# Designing a nanobody against a Xanthomonadaceae excisionase

Target excisionase: MDTYGHRDFRPFIPECAKVGIGRSKAYELAKAGLLETVNIGTRRFVYLDSLYTLPARLAAASTEVAA

Starting nanobody, numbered sequentially along the chain: QVQLVESGGGSVQAGGSLRLSCAASGNTSVIYAMGWFRQAPGKEREGVAALRPPSGTTYYADSVKGRFTVSLDNAKNTVYLQMNSLKPEDTALYYCAASYLVLGDSADKPERYNYWGQGTQVTVSA

Modelled complex:
Amino acid sequence: MDTYGHRDFRPFIPECAKVGIGRSKAYELAKAGLLETVNIGTRRFVYLDSLYTLPARLAAASTEVAA
Amino acid sequence: QVQLVESGGGSVQAGGSLRLSCAASGNTSVIYAMGWFRQAPGKEREGVAALRPPSGTTYYADSVKGRFTVSLDNAKNTVYLQMNSLKPEDTALYYCAASYLVLGDSADKPERYNYWGQGTQVTVSA
Repeated sequence: MDTYGHRDFRPFIPECAKVGIGRSKAYELAKAGLLETVNIGTRRFVYLDSLYTLPARLAAASTEVAA
Repeated sequence: QVQLVESGGGSVQAGGSLRLSCAASGNTSVIYAMGWFRQAPGKEREGVAALRPPSGTTYYADSVKGRFTVSLDNAKNTVYLQMNSLKPEDTALYYCAASYLVLGDSADKPERYNYWGQGTQVTVSA
């Protein structure tokens, strides 16, 4: 039993909506590697630690593109 | 800005052990994953081990499974690589790397890592 790997997850689109991220943007972020998701059957879930750290990681990703 | 500093490299005889450290500093809140890479002379850089700092290990190369263990000290923002049963083919420059991305099956891909240390040399003599 590996307790260090415990991770909370919630339904993908509804959880993203709680923080103002719409369906199209949520899928874009997951494709870009900025949100971590898992499929359980036909349903998709987001790991909460990826969502909670997203603002900092988005800022880092944006600064790598020079204006 | 994230800075990574490796330490703990050195020379050891085959069968020996070494522990590498990688201290992260700066804007460490952006780090989603950390990993170790190595590069031997004349070879391409290869992934060794990786973990997601809050939760644990996500990857080991087949060549090091059972011999190497990656671990994390959250309080010090430091990742360790415990290398046991070392072999001459483990001789390489070992790099610490960090990423703000979800790595998934790509934890061994250097292009997925955004921040790199300067490297620490590990030499294993027969």

All structures and binding outcomes here are computational predictions, and none has been measured.

## Design 1: Y32Q

Y32Q, in CDR1, is predicted to weaken binding greatly. In the starting nanobody, Y32 hydrogen-bonds to target R7 and E36 and lies against E36, S50 and R57. With glutamine, the model finds no dependable binding arrangement. Glutamine can form hydrogen bonds, but it probably lacks the reach and broad face to replace tyrosine here. The starting sequence remains the incumbent, the best design so far and the parent of the next.

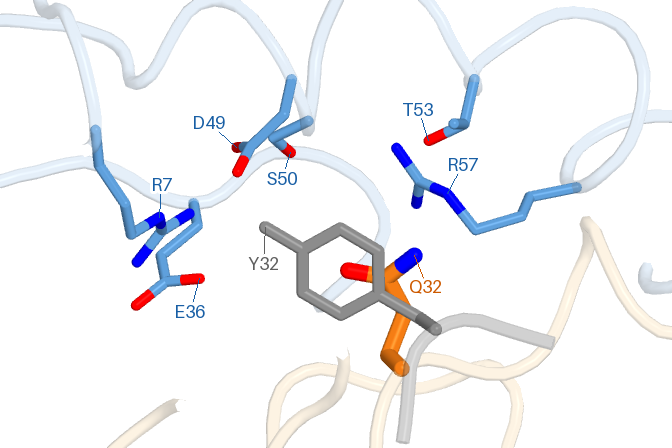
Y32Q near target R7, E36, S50 and R57, with the old side chain gray, the new one orange and target residues blue. Each close-up shows one of several predicted models, with close polar atoms joined by dashes; the discussion ignores those that don't recur across predictions.

## Design 2: P53K + V102P + R112K + N114H

With P53K + V102P + R112K + N114H, the modelled interaction gets much weaker. The complex is too uncertain to read, but the old contacts suggest a cause. Binder P53 and R112 have no consistent partner and N114 only grazes target E64, whereas V102 in CDR3 touches target G33 and E36 and forms a backbone-to-backbone hydrogen bond with G33. Proline has no amide hydrogen and restricts the backbone, so it could disrupt that pairing, although the mutations cannot be judged separately. The incumbent stands.

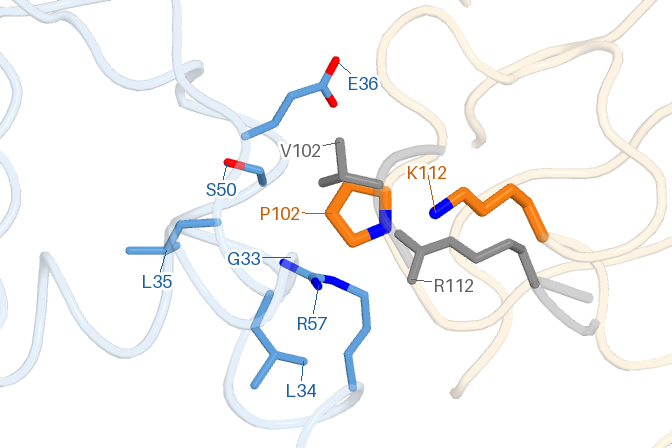
V102P and R112K, with target G33, L34, E36 and R57.

## Design 3: R52H + P53A + L101R + V102H

The combination R52H + P53A + L101R + V102H is predicted to bind better. In CDR2, R52 sits against target R7, bringing positive charges together; H52 removes that pairing and has no regular contact of its own. A53 just reaches target M1. In CDR3, R101 keeps the leucine's contacts with target G33 and L34, while H102 preserves the valine's contacts and adds a hydrogen bond to E36.

The nanobody also shifts, bringing its V30 against target R57 and its Y100 against L34. Less repulsion and a new polar contact are plausible benefits, but the gain belongs to the set. This becomes the incumbent.

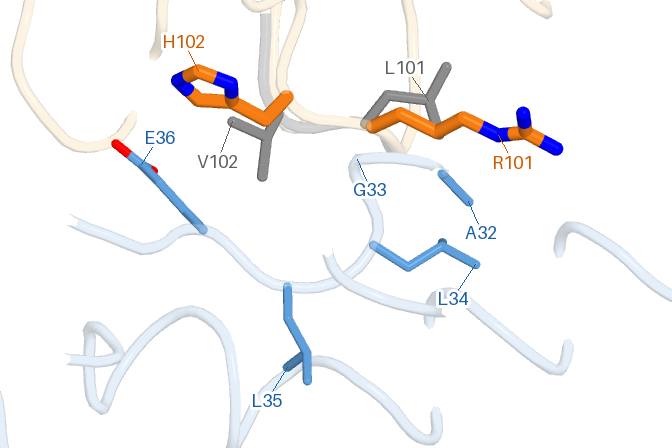
V102H and L101R beside target A32, G33, L34 and E36.

## Design 4: Y32H + R101H + N114P + Y115H

Y32H + R101H + N114P + Y115H gives a far poorer predicted binder, with no reliable placement on the target. Binder N114 and Y115 lie at the edge of the incumbent's interface, and R101 rests on target G33 and L34. Given the glutamine result, losing Y32 is a reasonable suspect: histidine is aromatic, but may be too short to link target R7 and E36. The other mutations may also contribute, and none is kept.

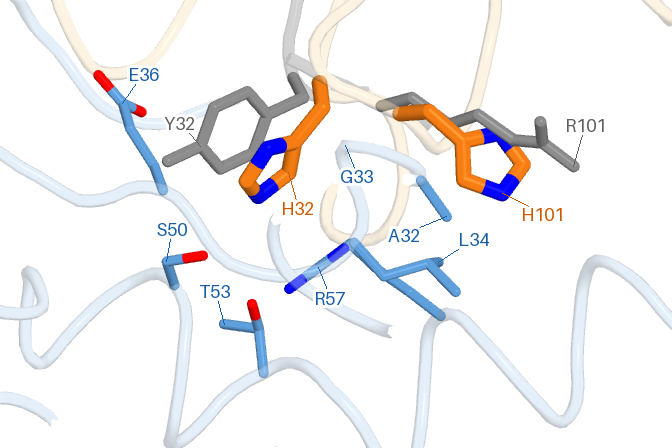
Y32H and R101H, with target G33, L34, E36, S50 and R57.

## Design 5: P54G

P54G is predicted to be harmful. The CDR2 proline lightly touches target T3, R7 and D49, and glycine makes no lasting contact. Because the lost contacts are faint, proline's value may lie partly in stiffening a loop that glycine leaves flexible. The incumbent keeps P54.

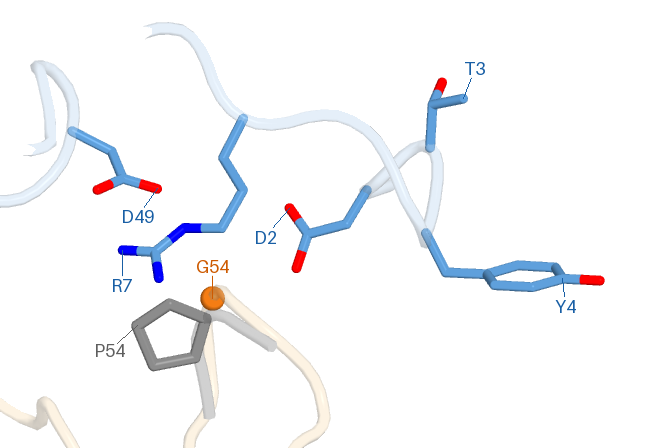
P54G near target T3, Y4, R7 and D49.

## Design 6: S29N + S55D + Y100R + Y115D

The modelled interaction becomes far weaker with S29N + S55D + Y100R + Y115D, and no convincing complex emerges. In the incumbent, S29 has no regular partner, S55 touches target R7, and Y115 skims A60 and E64. Y100 does much more, lying across target L34, R57, A60, A61 and E64, with a backbone hydrogen bond to R57. Arginine may cover this largely helical patch poorly, and D115 could place negative charge near E64. Neither explanation is isolated, and the incumbent is unchanged.

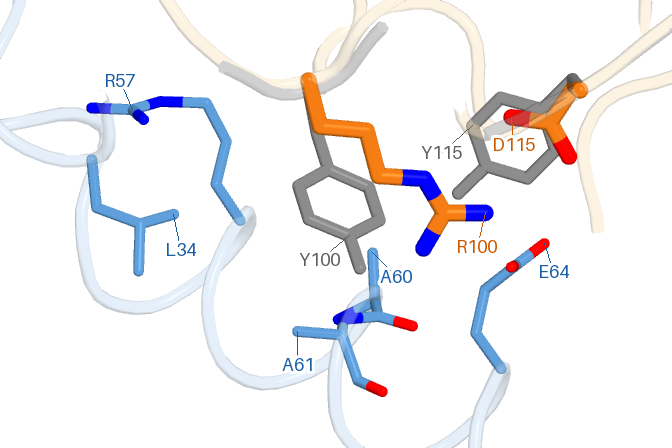
Y100R and Y115D laid onto the incumbent's pose, with target L34, R57, A60, A61 and E64.

## Design 7: H52R + A53I + Y100L + R101L

H52R + A53I + Y100L + R101L is predicted to bind worse. Binder L100 keeps the backbone hydrogen bond to target R57 and still touches A60 and A61, but gives up the tyrosine's packing against L34, R57 and E64. L101 still meets target G33 and L34, and R52 has no consistent partner. Elsewhere, binder Y32 stops packing against E36.

New hydrogen bonds appear, from the binder's I53 backbone to target Y4 and from its R112 to the target's A32 backbone. They apparently do not repay the losses, so the design is set aside.

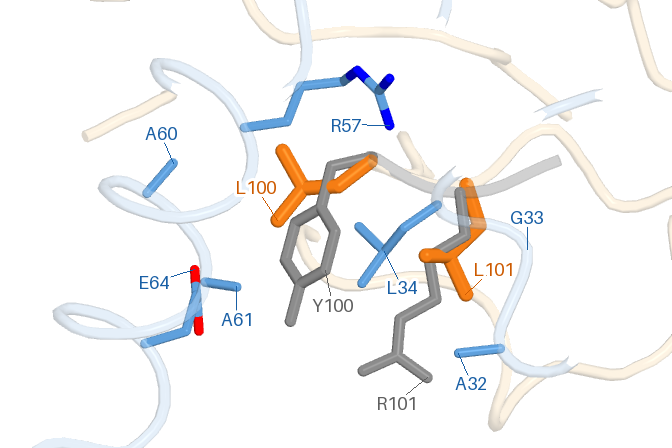
Y100L and R101L beside target G33, L34, R57, A60, A61 and E64.

## Design 8: A33V

A33V is predicted to strengthen binding. Neither alanine nor valine at this CDR1 position contacts the target consistently. The differences appear elsewhere: binder H52 now hydrogen-bonds to target E36, and binder R101 to the backbone of target A32. The larger, branched side chain may adjust packing within the nanobody and so position the loops better. V33 joins the incumbent.

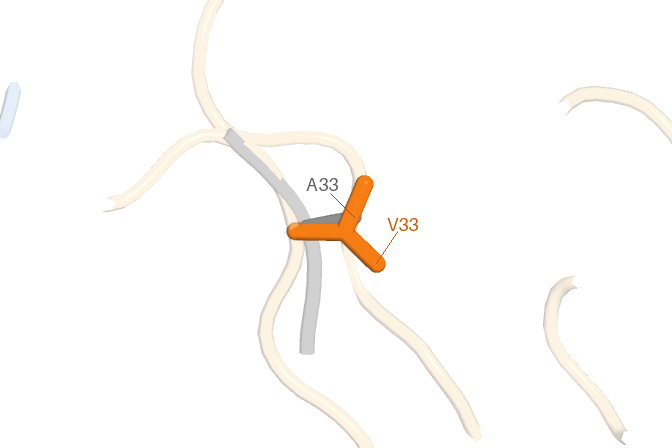
A33V in the binder, with no target residue close enough to be drawn.

## Design 9: H52A

H52A makes a poorer predicted binder. Alanine cannot supply the histidine's hydrogen bond to target E36. Binder S55 gains contact with target R7, but P54 loses it, R101 leaves target L34, and framework N77 loses its hydrogen bond to the M1 backbone. Histidine therefore seems to offer more than the absence of arginine's charge, and it stays in the incumbent.

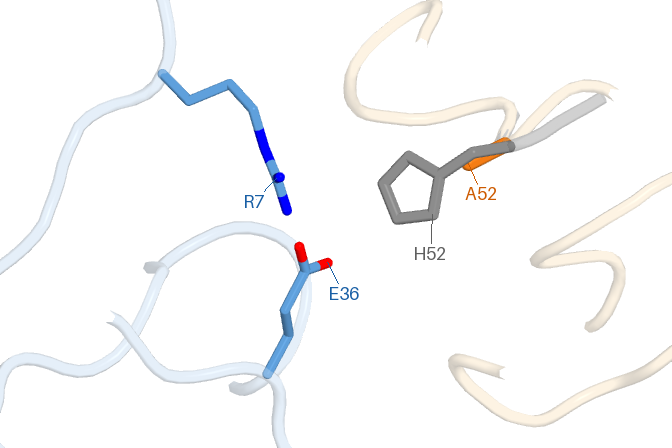
H52A with target R7 and E36.

## Design 10: L51G

With L51G, the modelled interaction gets weaker. This CDR2 position has no regular target contact before or after the mutation, yet binder I31, M34 and A53 all lose their packing against target M1. Leucine probably supports the surface that receives this methionine, and removing its side chain may loosen that surface. L51 is retained.

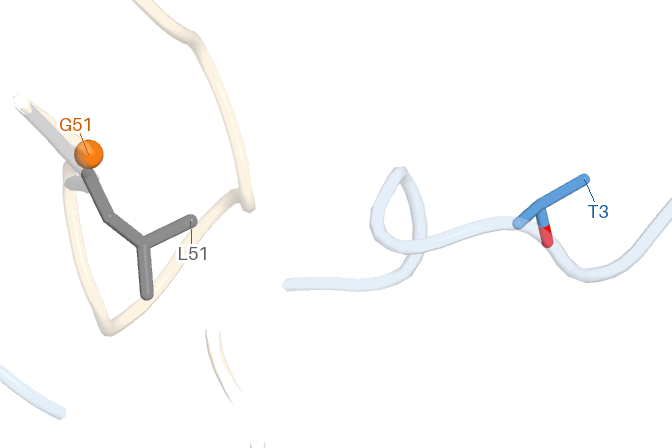
L51G, with target T3 nearby.

## Design 11: Y32D

Y32D is predicted to be very harmful. The tyrosine's hydrogen bonds and packing disappear, and aspartate puts a negative charge close to target E36. Binder V30 also loses contact with target A60. Repulsion probably adds to the damage, but Y32Q suggests that losing the tyrosine is costly even without it. The incumbent holds.

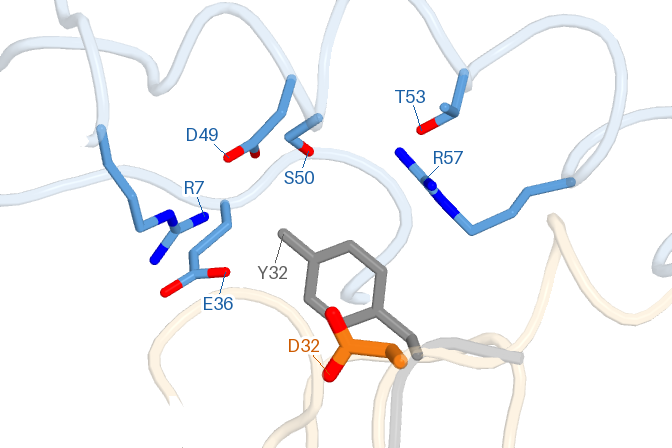
Y32D among target R7, E36, S50 and R57.

## Design 12: H52R + P54G + R101L + H102P

H52R + P54G + R101L + H102P is predicted to bind far worse, and its position on the target is unresolved. Every replaced residue has a role in the incumbent: H52 bonds to target E36, P54 rests on R7, R101 bonds to the A32 backbone, and H102 pairs with the G33 backbone. Proline at binder position 102 again accompanies a large decline, though again alongside other mutations. None is carried forward.

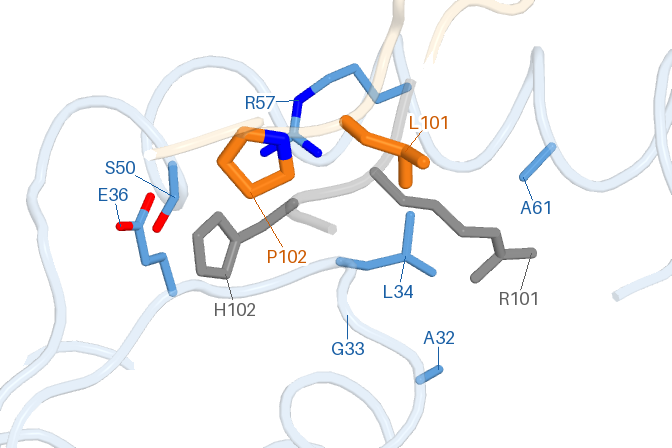
H102P and R101L near target A32, G33, L34 and E36.

## Design 13: A53G

A53G is predicted to weaken binding. Binder A53 lies against target M1, whereas glycine only brushes Y4. The binder also loses the contact between its P54 and target R7, and the hydrogen bond from its N77 to the M1 backbone. A methyl group may be enough both to help seat the methionine and to steady CDR2. The incumbent keeps alanine.

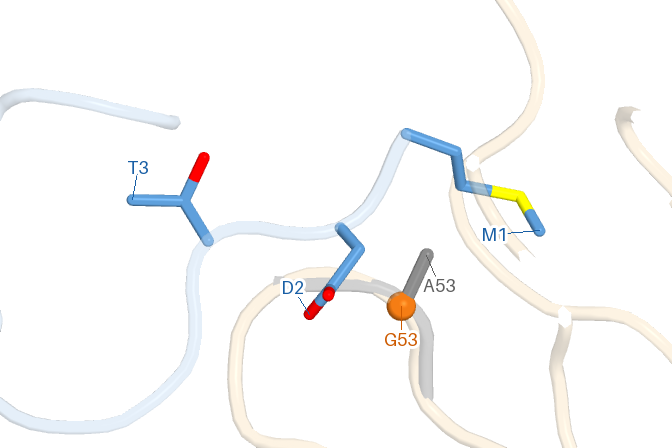
A53G beside target M1, D2 and T3.

## Design 14: L51D + S55D + Y100E + N114F

L51D + S55D + Y100E + N114F yields a much poorer predicted binder, without a trustworthy model of the complex. Binder S55 and N114 touch the target only lightly, so the other mutations are likelier causes. D51 puts charge where leucine seems to provide structural support, and E100 replaces a broad ring with an acid near target E64. Their shares cannot be separated, and the incumbent remains.

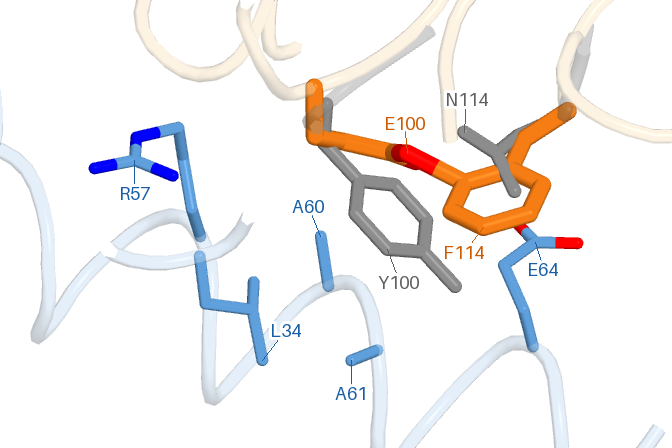
Y100E and N114F laid onto the incumbent's pose, with target L34, R57, A60, A61 and E64.

## Design 15: R101L

On its own, R101L is predicted to bind worse. Leucine still sits against target G33 and L34 but lacks arginine's hydrogen bond to the backbone of target A32. Since either side chain provides the packing, arginine's advantage in this background probably comes from its polar tip. R101 stays.

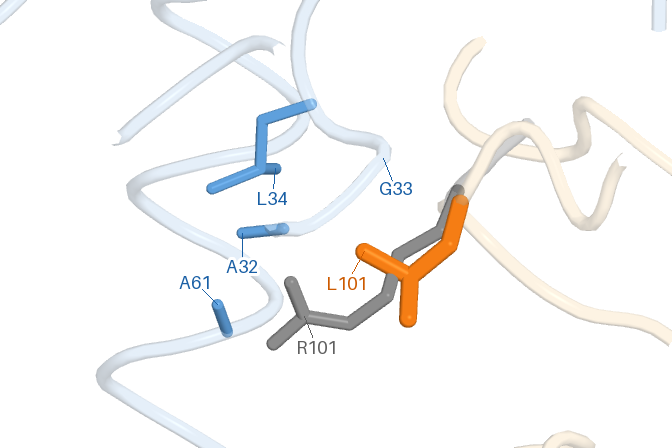
R101L with target A32, G33 and L34.

## Design 16: Y115H

Y115H is predicted to be helpful. The CDR3 tyrosine only grazes target A60 and E64, while histidine hydrogen-bonds to E64. Binder T28 also gains a hydrogen bond to the target's M1 backbone, although binder Y100 no longer packs against R57. The shorter ring may place a donor at a better distance from the glutamate. This mutation also appears in design 4, where its companions probably masked any benefit. It now joins the incumbent.

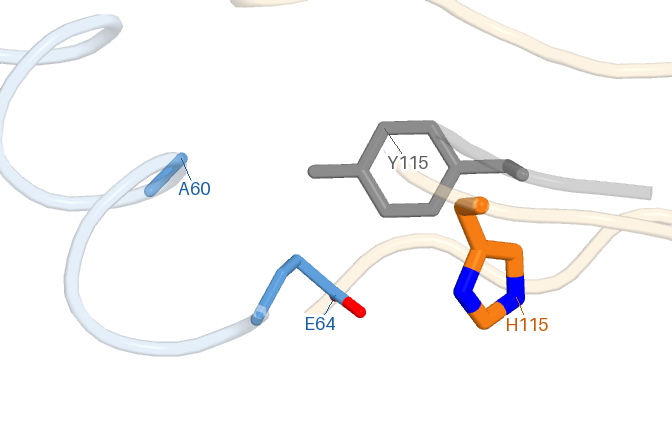
Y115H beside target A60 and E64.

## The final design

The best design overall carries A33V + R52H + P53A + L101R + V102H + Y115H. It is predicted to bind far better than the starting nanobody, and its interface is modelled with confidence.

Final sequence: QVQLVESGGGSVQAGGSLRLSCAASGNTSVIYVMGWFRQAPGKEREGVAALHAPSGTTYYADSVKGRFTVSLDNAKNTVYLQMNSLKPEDTALYYCAASYRHLGDSADKPERYNHWGQGTQVTVSA

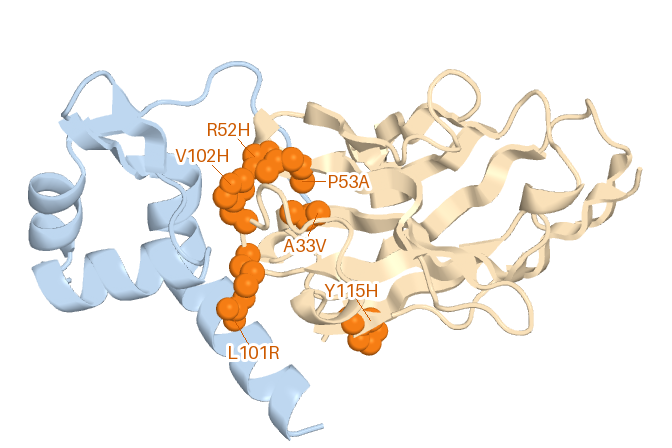
The final complex, with the target pale blue, the binder pale orange and the side chains that differ from the start as orange spheres.

## What this target wants from a binder

The predictions favor aromatic side chains at the main binder contacts. Y32 combines packing with hydrogen bonds to target R7, E36 and S50. Y100 covers target A60, A61 and E64, although its replacements are tested only in combinations.

They also favor well-placed hydrogen-bond donors: binder H52 for target E36, H115 for E64, and R101 for the A32 backbone. Binder position 102 appears to need a backbone able to pair with target G33, which histidine provides while also resting against E36.

The target's N-terminal M1 is held by nonpolar binder residues I31, M34, A53, L72 and V79, with T28 and N77 bonding to its backbone. Binder P54 meets target Y4 and R7, while V33 and L51 seem to supply useful bulk behind the interface.

The predictions argue against replacing binder Y32 and against glycine at positions 51, 53 and 54. Less directly, they discourage proline at 102 and like charges placed near target R7, E36 or E64.